Nanobody design against a Campylobacter WG repeat protein

The target is a WG repeat-containing protein from an unclassified Campylobacter, or possibly one domain of it. Its site consists mostly of strands, where aromatic side chains lie among acidic ones. All structures and binding effects described here are computed, and none has been measured.

Target sequence: MGLIAFKENRKIGFKNEKGDIVISCKYDEIWDNNKESMIKVMANNKFGFVDKKNEFSIPCQYDDVGIFSCDMVSVCKNQKWGVIDKKGKKIVDFIYDFIEYFSEDLAPVCINDKWHYINKSGKEVIKHDFDFAGHFNNGIAEVKKDGKKYFIDKNGLVVNHV

Starting nanobody sequence: QVQLQESGGGLVQAGGSLRLSCAASGTISSFHSMGWYRQAPGKERELVAGIGSRGRTNYADSVKGRFTISRDNAKNTVYLQMNSLKPEDTAVYYCAVSWSFFPLSESEYDYWGQGTQVTVSS

Numbering is sequential along each chain and follows no antibody scheme. The 122-residue binder initially engages through its CDR3 loop. Each design modifies the parent sequence, meaning the best one so far. Replacements are always in the binder, and residues of the other chain are labelled as the target's.

Design 1, S100->N + F102->E + S105->L in CDR3, ranks worse than the starting sequence. Position 102 stays against target F98 but loses target W115 and F132, and a charged glutamate probably suits that aromatic patch poorly. The serines' hydrogen bonds to target H135 and E142 give way to packing contacts and the pose shifts, so the cost may be shared.

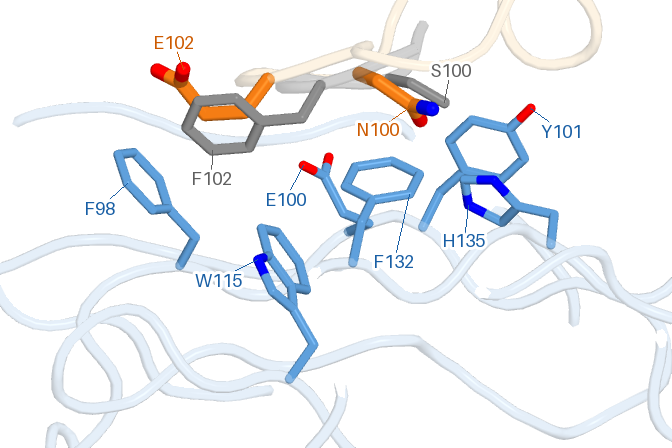
F102->E and S100->N are shown near target F98, W115, F132 and H135, with old side chains gray, new ones orange and target residues blue. These views use one predicted model apiece and draw its polar contacts as dashes; some don't hold up in repeat predictions, and the text doesn't count them.

Design 2 combines S30->R + H32->K + F102->N, and predicted affinity falls sharply. In the parent sequence, the two CDR1 residues only graze the target. No reliable pose emerges for the variant, but plausible liabilities are the missing ring at 102 and an arginine near the positive target K40.

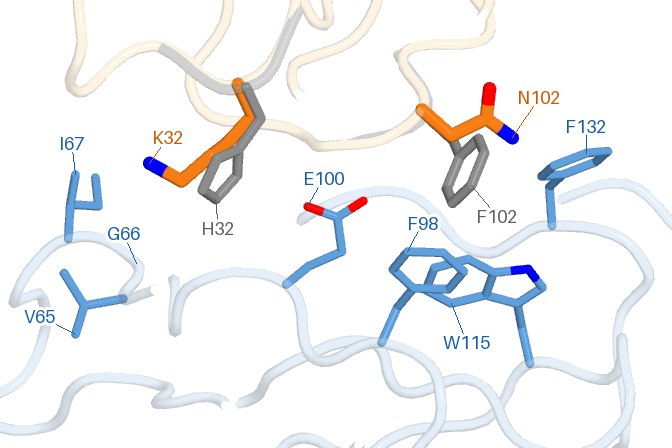
F102->N and H32->K are overlaid on the parent pose near target V65, G66, F98 and W115.

With S100->Q + S105->R, design 3 is expected to be a much weaker binder. The serines hydrogen-bond to target H135 and E142, respectively. Longer side chains may not fit those spaces, even an arginine facing an acid, though the new pose is too uncertain to tell.

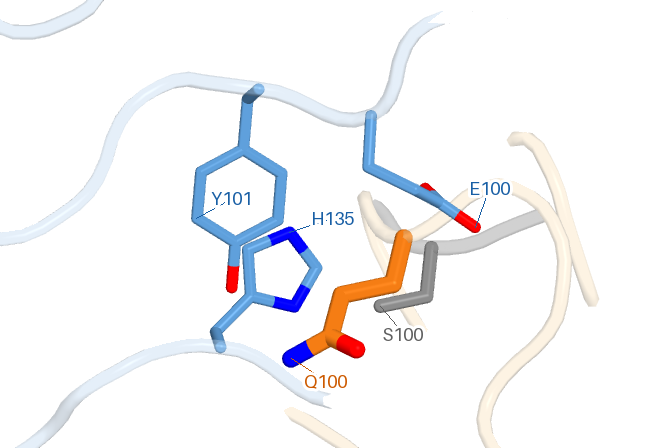
S100->Q is overlaid on the parent pose beside target E100, Y101 and H135.

Design 4 makes S30->E + W99->F + E108->Y, and computed binding goes up. E30 turns a glancing contact with target K40 into a salt bridge, while F99 rests on target I67 and Y101 as tryptophan did. Y108 gives up glutamate's hydrogen bond to the target H135 side chain, but lies against target G134, H135 and E142 and bonds to the backbone of the latter two. Either the charge pair or the broader packing could explain the gain. This becomes the parent sequence, in which binder S100 now bonds to target E100.

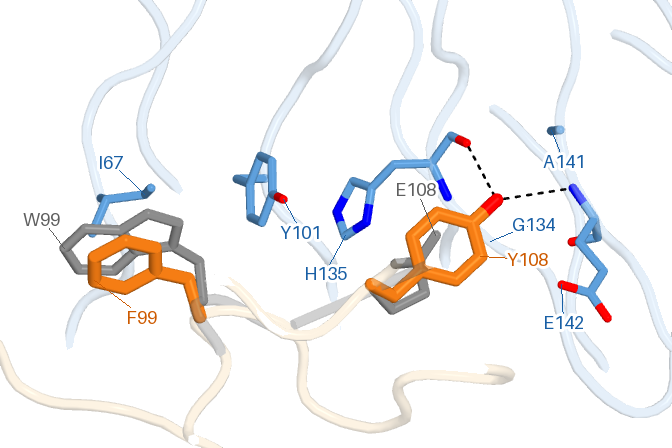
E108->Y and W99->F appear with target I67, Y101, H135 and E142.

Design 5, F99->L + S100->D + F102->Y, ranks far worse. Its pose is unreliable, so any explanation rests on the old contacts. Aspartate may repel target E100, leucine offers target Y101 no ring, and tyrosine brings a polar hydroxyl to the aromatic patch.

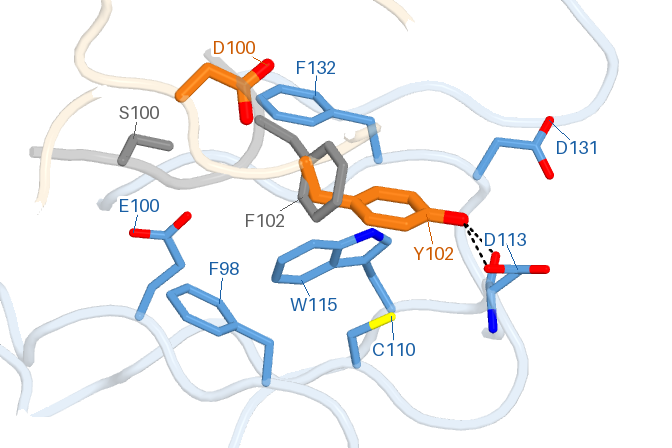
F102->Y and S100->D appear with target F98, E100, W115 and F132.

For design 6, S100->Y + F102->Y + S105->A, computed binding goes down steeply. The binder cannot be placed with confidence. The serine hydroxyls that bonded to target E100 and E142 are gone, and a ring at 100 may crowd the loop. F102->Y again comes with other replacements, so its own effect is unknown.

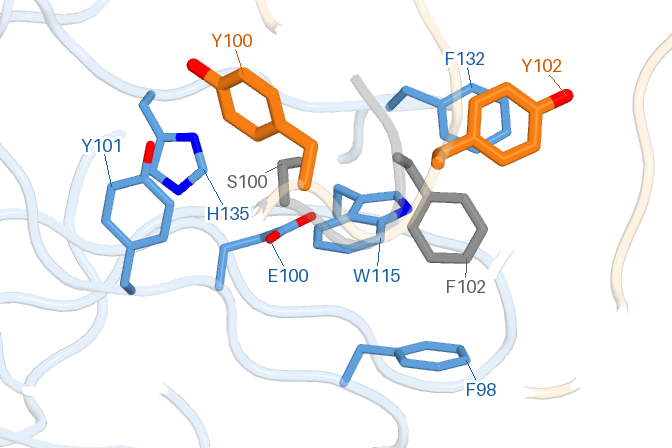
F102->Y and S100->Y are superimposed on the parent pose near target F98, E100 and W115.

Design 7 brings S53->G + G55->D to CDR2, and predicted affinity rises sharply. Neither old residue held a steady contact; now G53 merely brushes target F98 and D55 still has no partner. The gains appear elsewhere: binder R54 hydrogen-bonds to the backbone of target Q79 and D97, and binder H32 to that of target V65. The pair may reshape the loop and so position other residues better, since glycine permits unusual backbone angles. Both replacements pass into the new parent sequence.

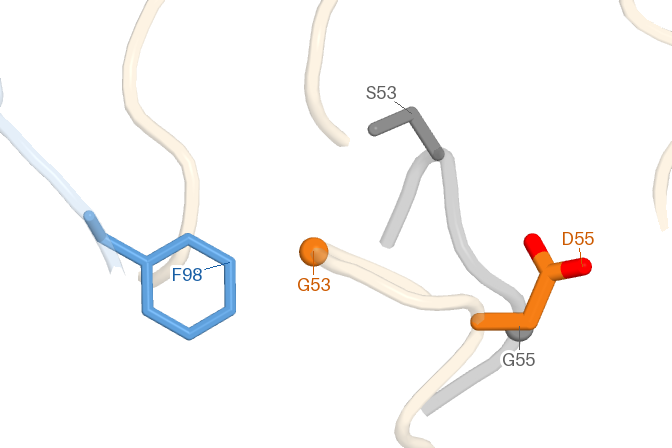
S53->G and G55->D are shown near target F98, with the old binder laid onto the new pose.

Design 8, F99->L + S100->E, is expected to be a far weaker binder. Position 99 loses its packing against target I67, position 100 loses its hydrogen bond, and both only skim target Y101. The new glutamate may be repelled by the target's own E100. Farther away, binder H32 loses its backbone bond and R54 its salt bridge to target D97.

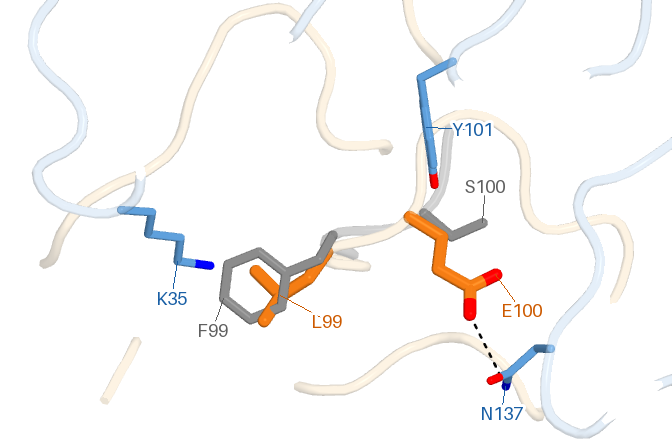
S100->E and F99->L are shown near target K35, Y101 and N137, with the old binder laid onto the new pose.

In design 9, F101->Y + Y108->M, predicted affinity falls a long way. The new tyrosine keeps target W81 and F98 but no longer packs against target E100, although the backbone bond survives. Methionine finds some packing yet cannot reproduce Y108's bonds to the target backbone. Binder R54 also loses its polar contacts, suggesting that CDR3 replacements can unsettle CDR2.

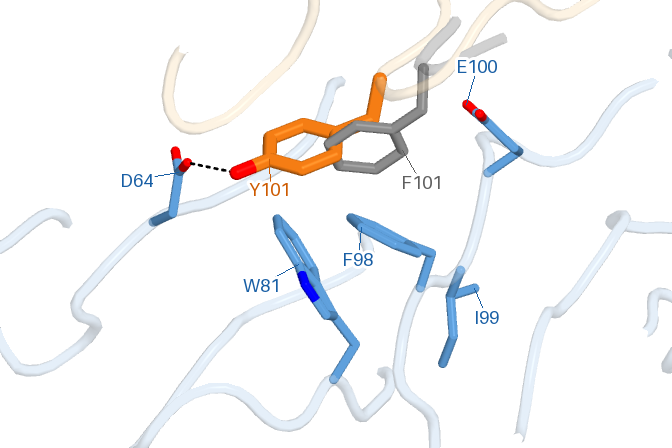
F101->Y appears among target W81, F98, I99 and E100.

Design 10 carries R54->W + Y108->N + D110->N and ranks much worse. Tryptophan still lies against target D97 and F98, but without arginine's salt bridge and hydrogen bonds. N108 holds no steady contact, and binder S105 lets go of target E142. D110 had only grazed target Y101, so the other two replacements are likelier causes.

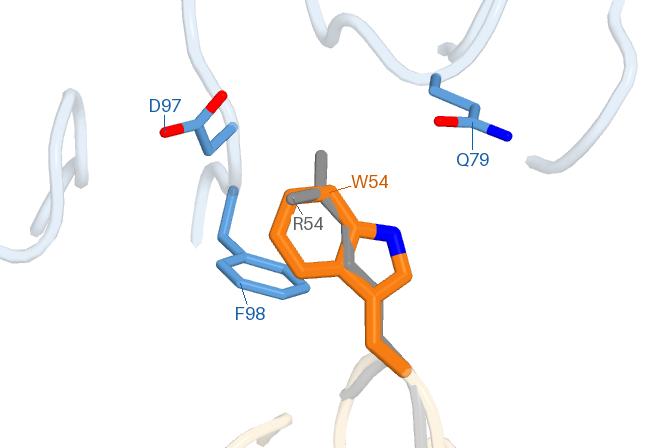
R54->W appears beside target Q79, D97 and F98.

With G53->D + R54->Q in design 11, computed binding goes far down. Neither new residue keeps a steady contact, and binder R56 loses its salt bridge to target D113. Removing a positive charge while adding a negative one probably suits this acidic stretch badly.

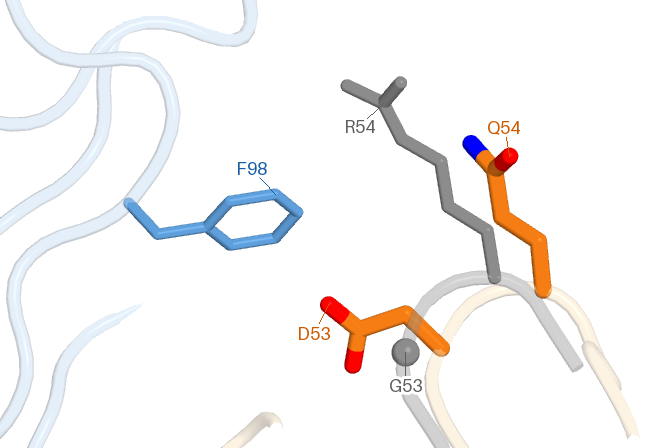
R54->Q and G53->D are shown near target F98, with the old binder laid onto the new pose.

Design 12, F99->S + S100->G, is expected to be a weaker binder. S99 still meets target Y101 but not I67, and glycine has no hydroxyl for target E100. The setback is smaller than in design 8, which hints that trimming these positions is less disruptive than placing an acid at 100.

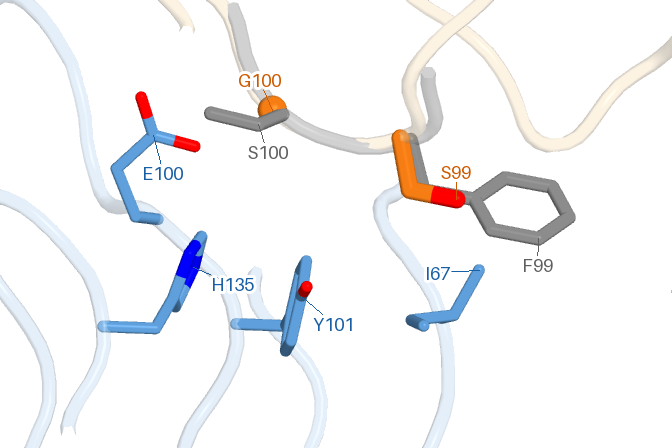
F99->S and S100->G appear with target I67, E100, Y101 and H135.

Design 13 introduces H32->Y + S100->H + Y108->R, and predicted affinity falls steeply. All three old residues made hydrogen bonds, with H32 and Y108 reaching the target backbone. Such bonds need precise geometry that the new shapes may not supply, but there is no dependable pose to check.

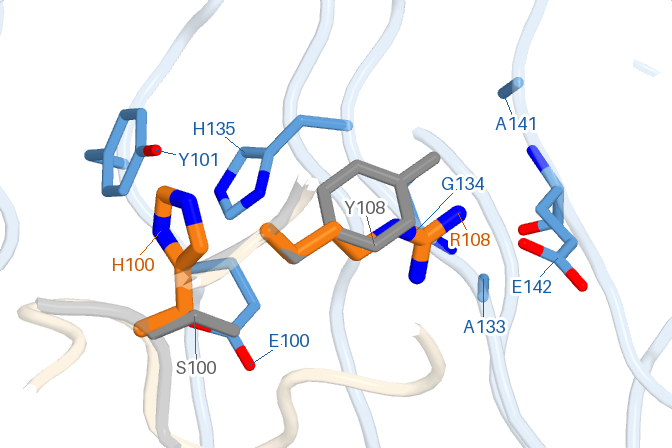
Y108->R and S100->H are overlaid on the parent pose near target E100, H135 and E142.

Design 14, G53->Q + R54->T + R56->G, ranks far below the parent sequence. It removes the arginines that lay against target F98 and paired with target D97 and D113. The new pose is unresolved, though lost charge pairing is a reasonable inference.

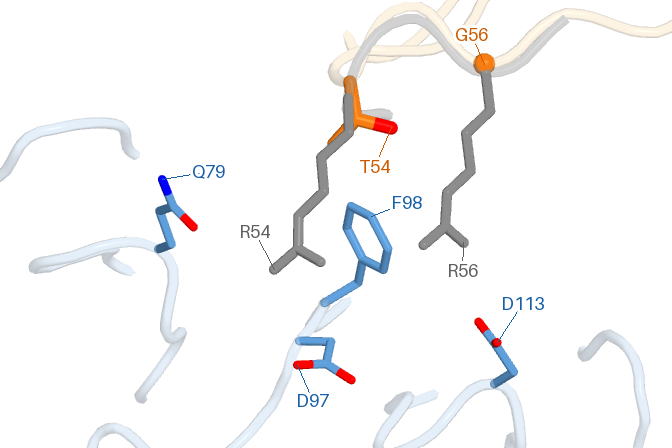
R54->T and R56->G are superimposed on the parent pose beside target Q79, D97, F98 and D113.

For design 15, E30->R + F102->N + Y108->E, computed binding goes down heavily. N102 touches target W115 and F132 but loses target F98 and the backbone bond to target E100, from which binder S100 also detaches. E108 bonds to target H135 without tyrosine's packing. Position 30 only brushes target K40 in both the current parent sequence and the variant, so the CDR3 losses probably matter more.

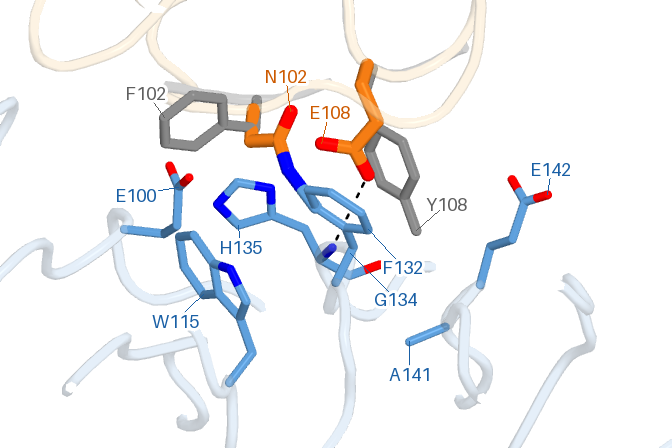
Y108->E and F102->N appear with target W115, F132, H135 and E142.

Design 16 places T27->N + I28->N in CDR1, and predicted affinity is essentially unchanged. Position 27 moves from target D32 to N33, while position 28 trades a backbone hydrogen bond with target W31 for a faint touch. This edge of the interface seems tolerant, and the parent sequence is retained.

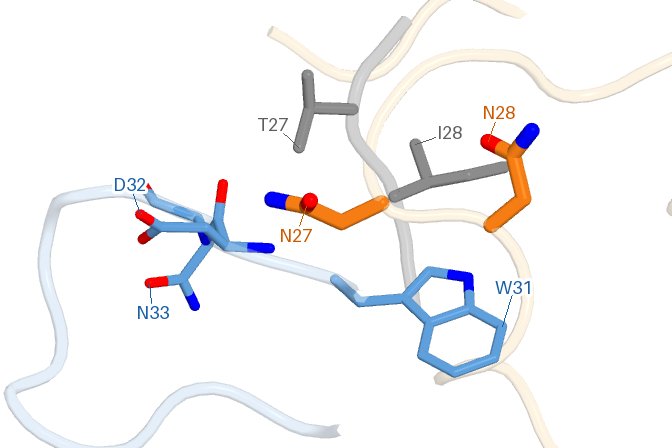
T27->N and I28->N appear beside target W31, D32 and N33.

Design 17, I28->Y + H32->I + F99->W, is expected to be a much weaker binder. Y28 exchanges the bond to target W31 for packing against target N33, I32 loses histidine's bond to target V65, and binder R54 loses its salt bridge. W99 keeps the same partners, and position 28 tolerated a change before, so H32->I is the leading suspect, although it is never tested alone.

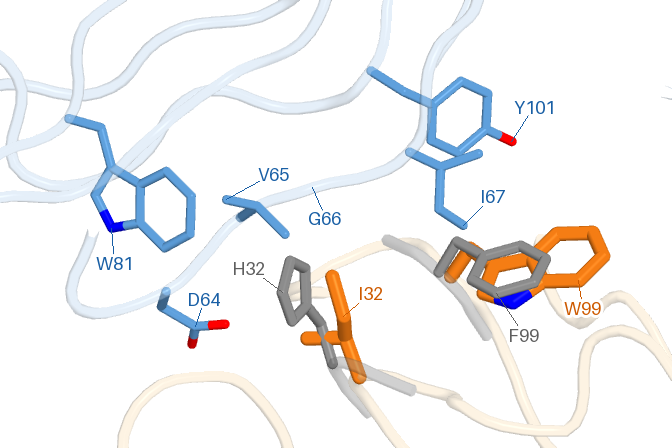
F99->W and H32->I appear with target V65, G66, I67 and Y101.

The best overall is design 7, which carries S30->E + S53->G + G55->D + W99->F + E108->Y. It ranks far better than the start, and its interface is predicted with confidence.

Final sequence: QVQLQESGGGLVQAGGSLRLSCAASGTISEFHSMGWYRQAPGKERELVAGIGGRDRTNYADSVKGRFTISRDNAKNTVYLQMNSLKPEDTAVYYCAVSFSFFPLSESYYDYWGQGTQVTVSS

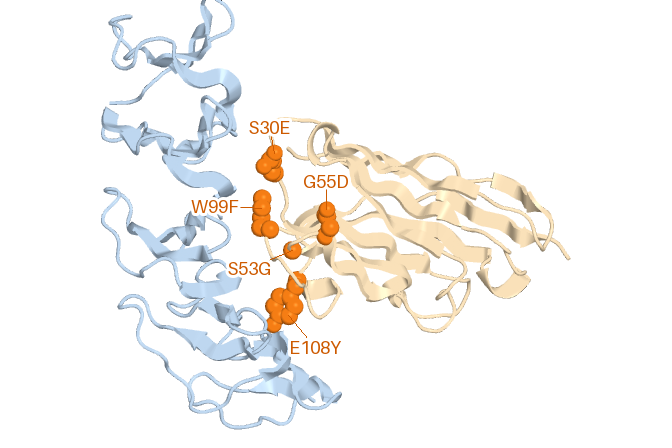
The whole final complex shows the target in pale blue, the binder in pale orange and the side chains that differ from the start as orange spheres.

Against this target, the predictions favor an aromatic CDR3: F99 on target I67 and Y101, F101 on target W81 and F98, F102 on target F98, W115 and F132, and Y108 combining packing with bonds to the target backbone. L104, never varied, adds hydrophobic contact around target F132 and V143. Small hydroxyl side chains at 100 and 105 suit target E100 and E142. Outside CDR3, the favored features are arginines at 54 and 56 facing target D97 and D113, the accompanying G53 and D55 pair, and H32 reaching the backbone of target V65.

Because every design changes several residues, advice on any single position is an inference. With that limit, the predictions argue against acidic or bulky residues at 100, polar substitutes for F102, losing the ring at 108 or the histidine at 32, and stripping the arginines from CDR2.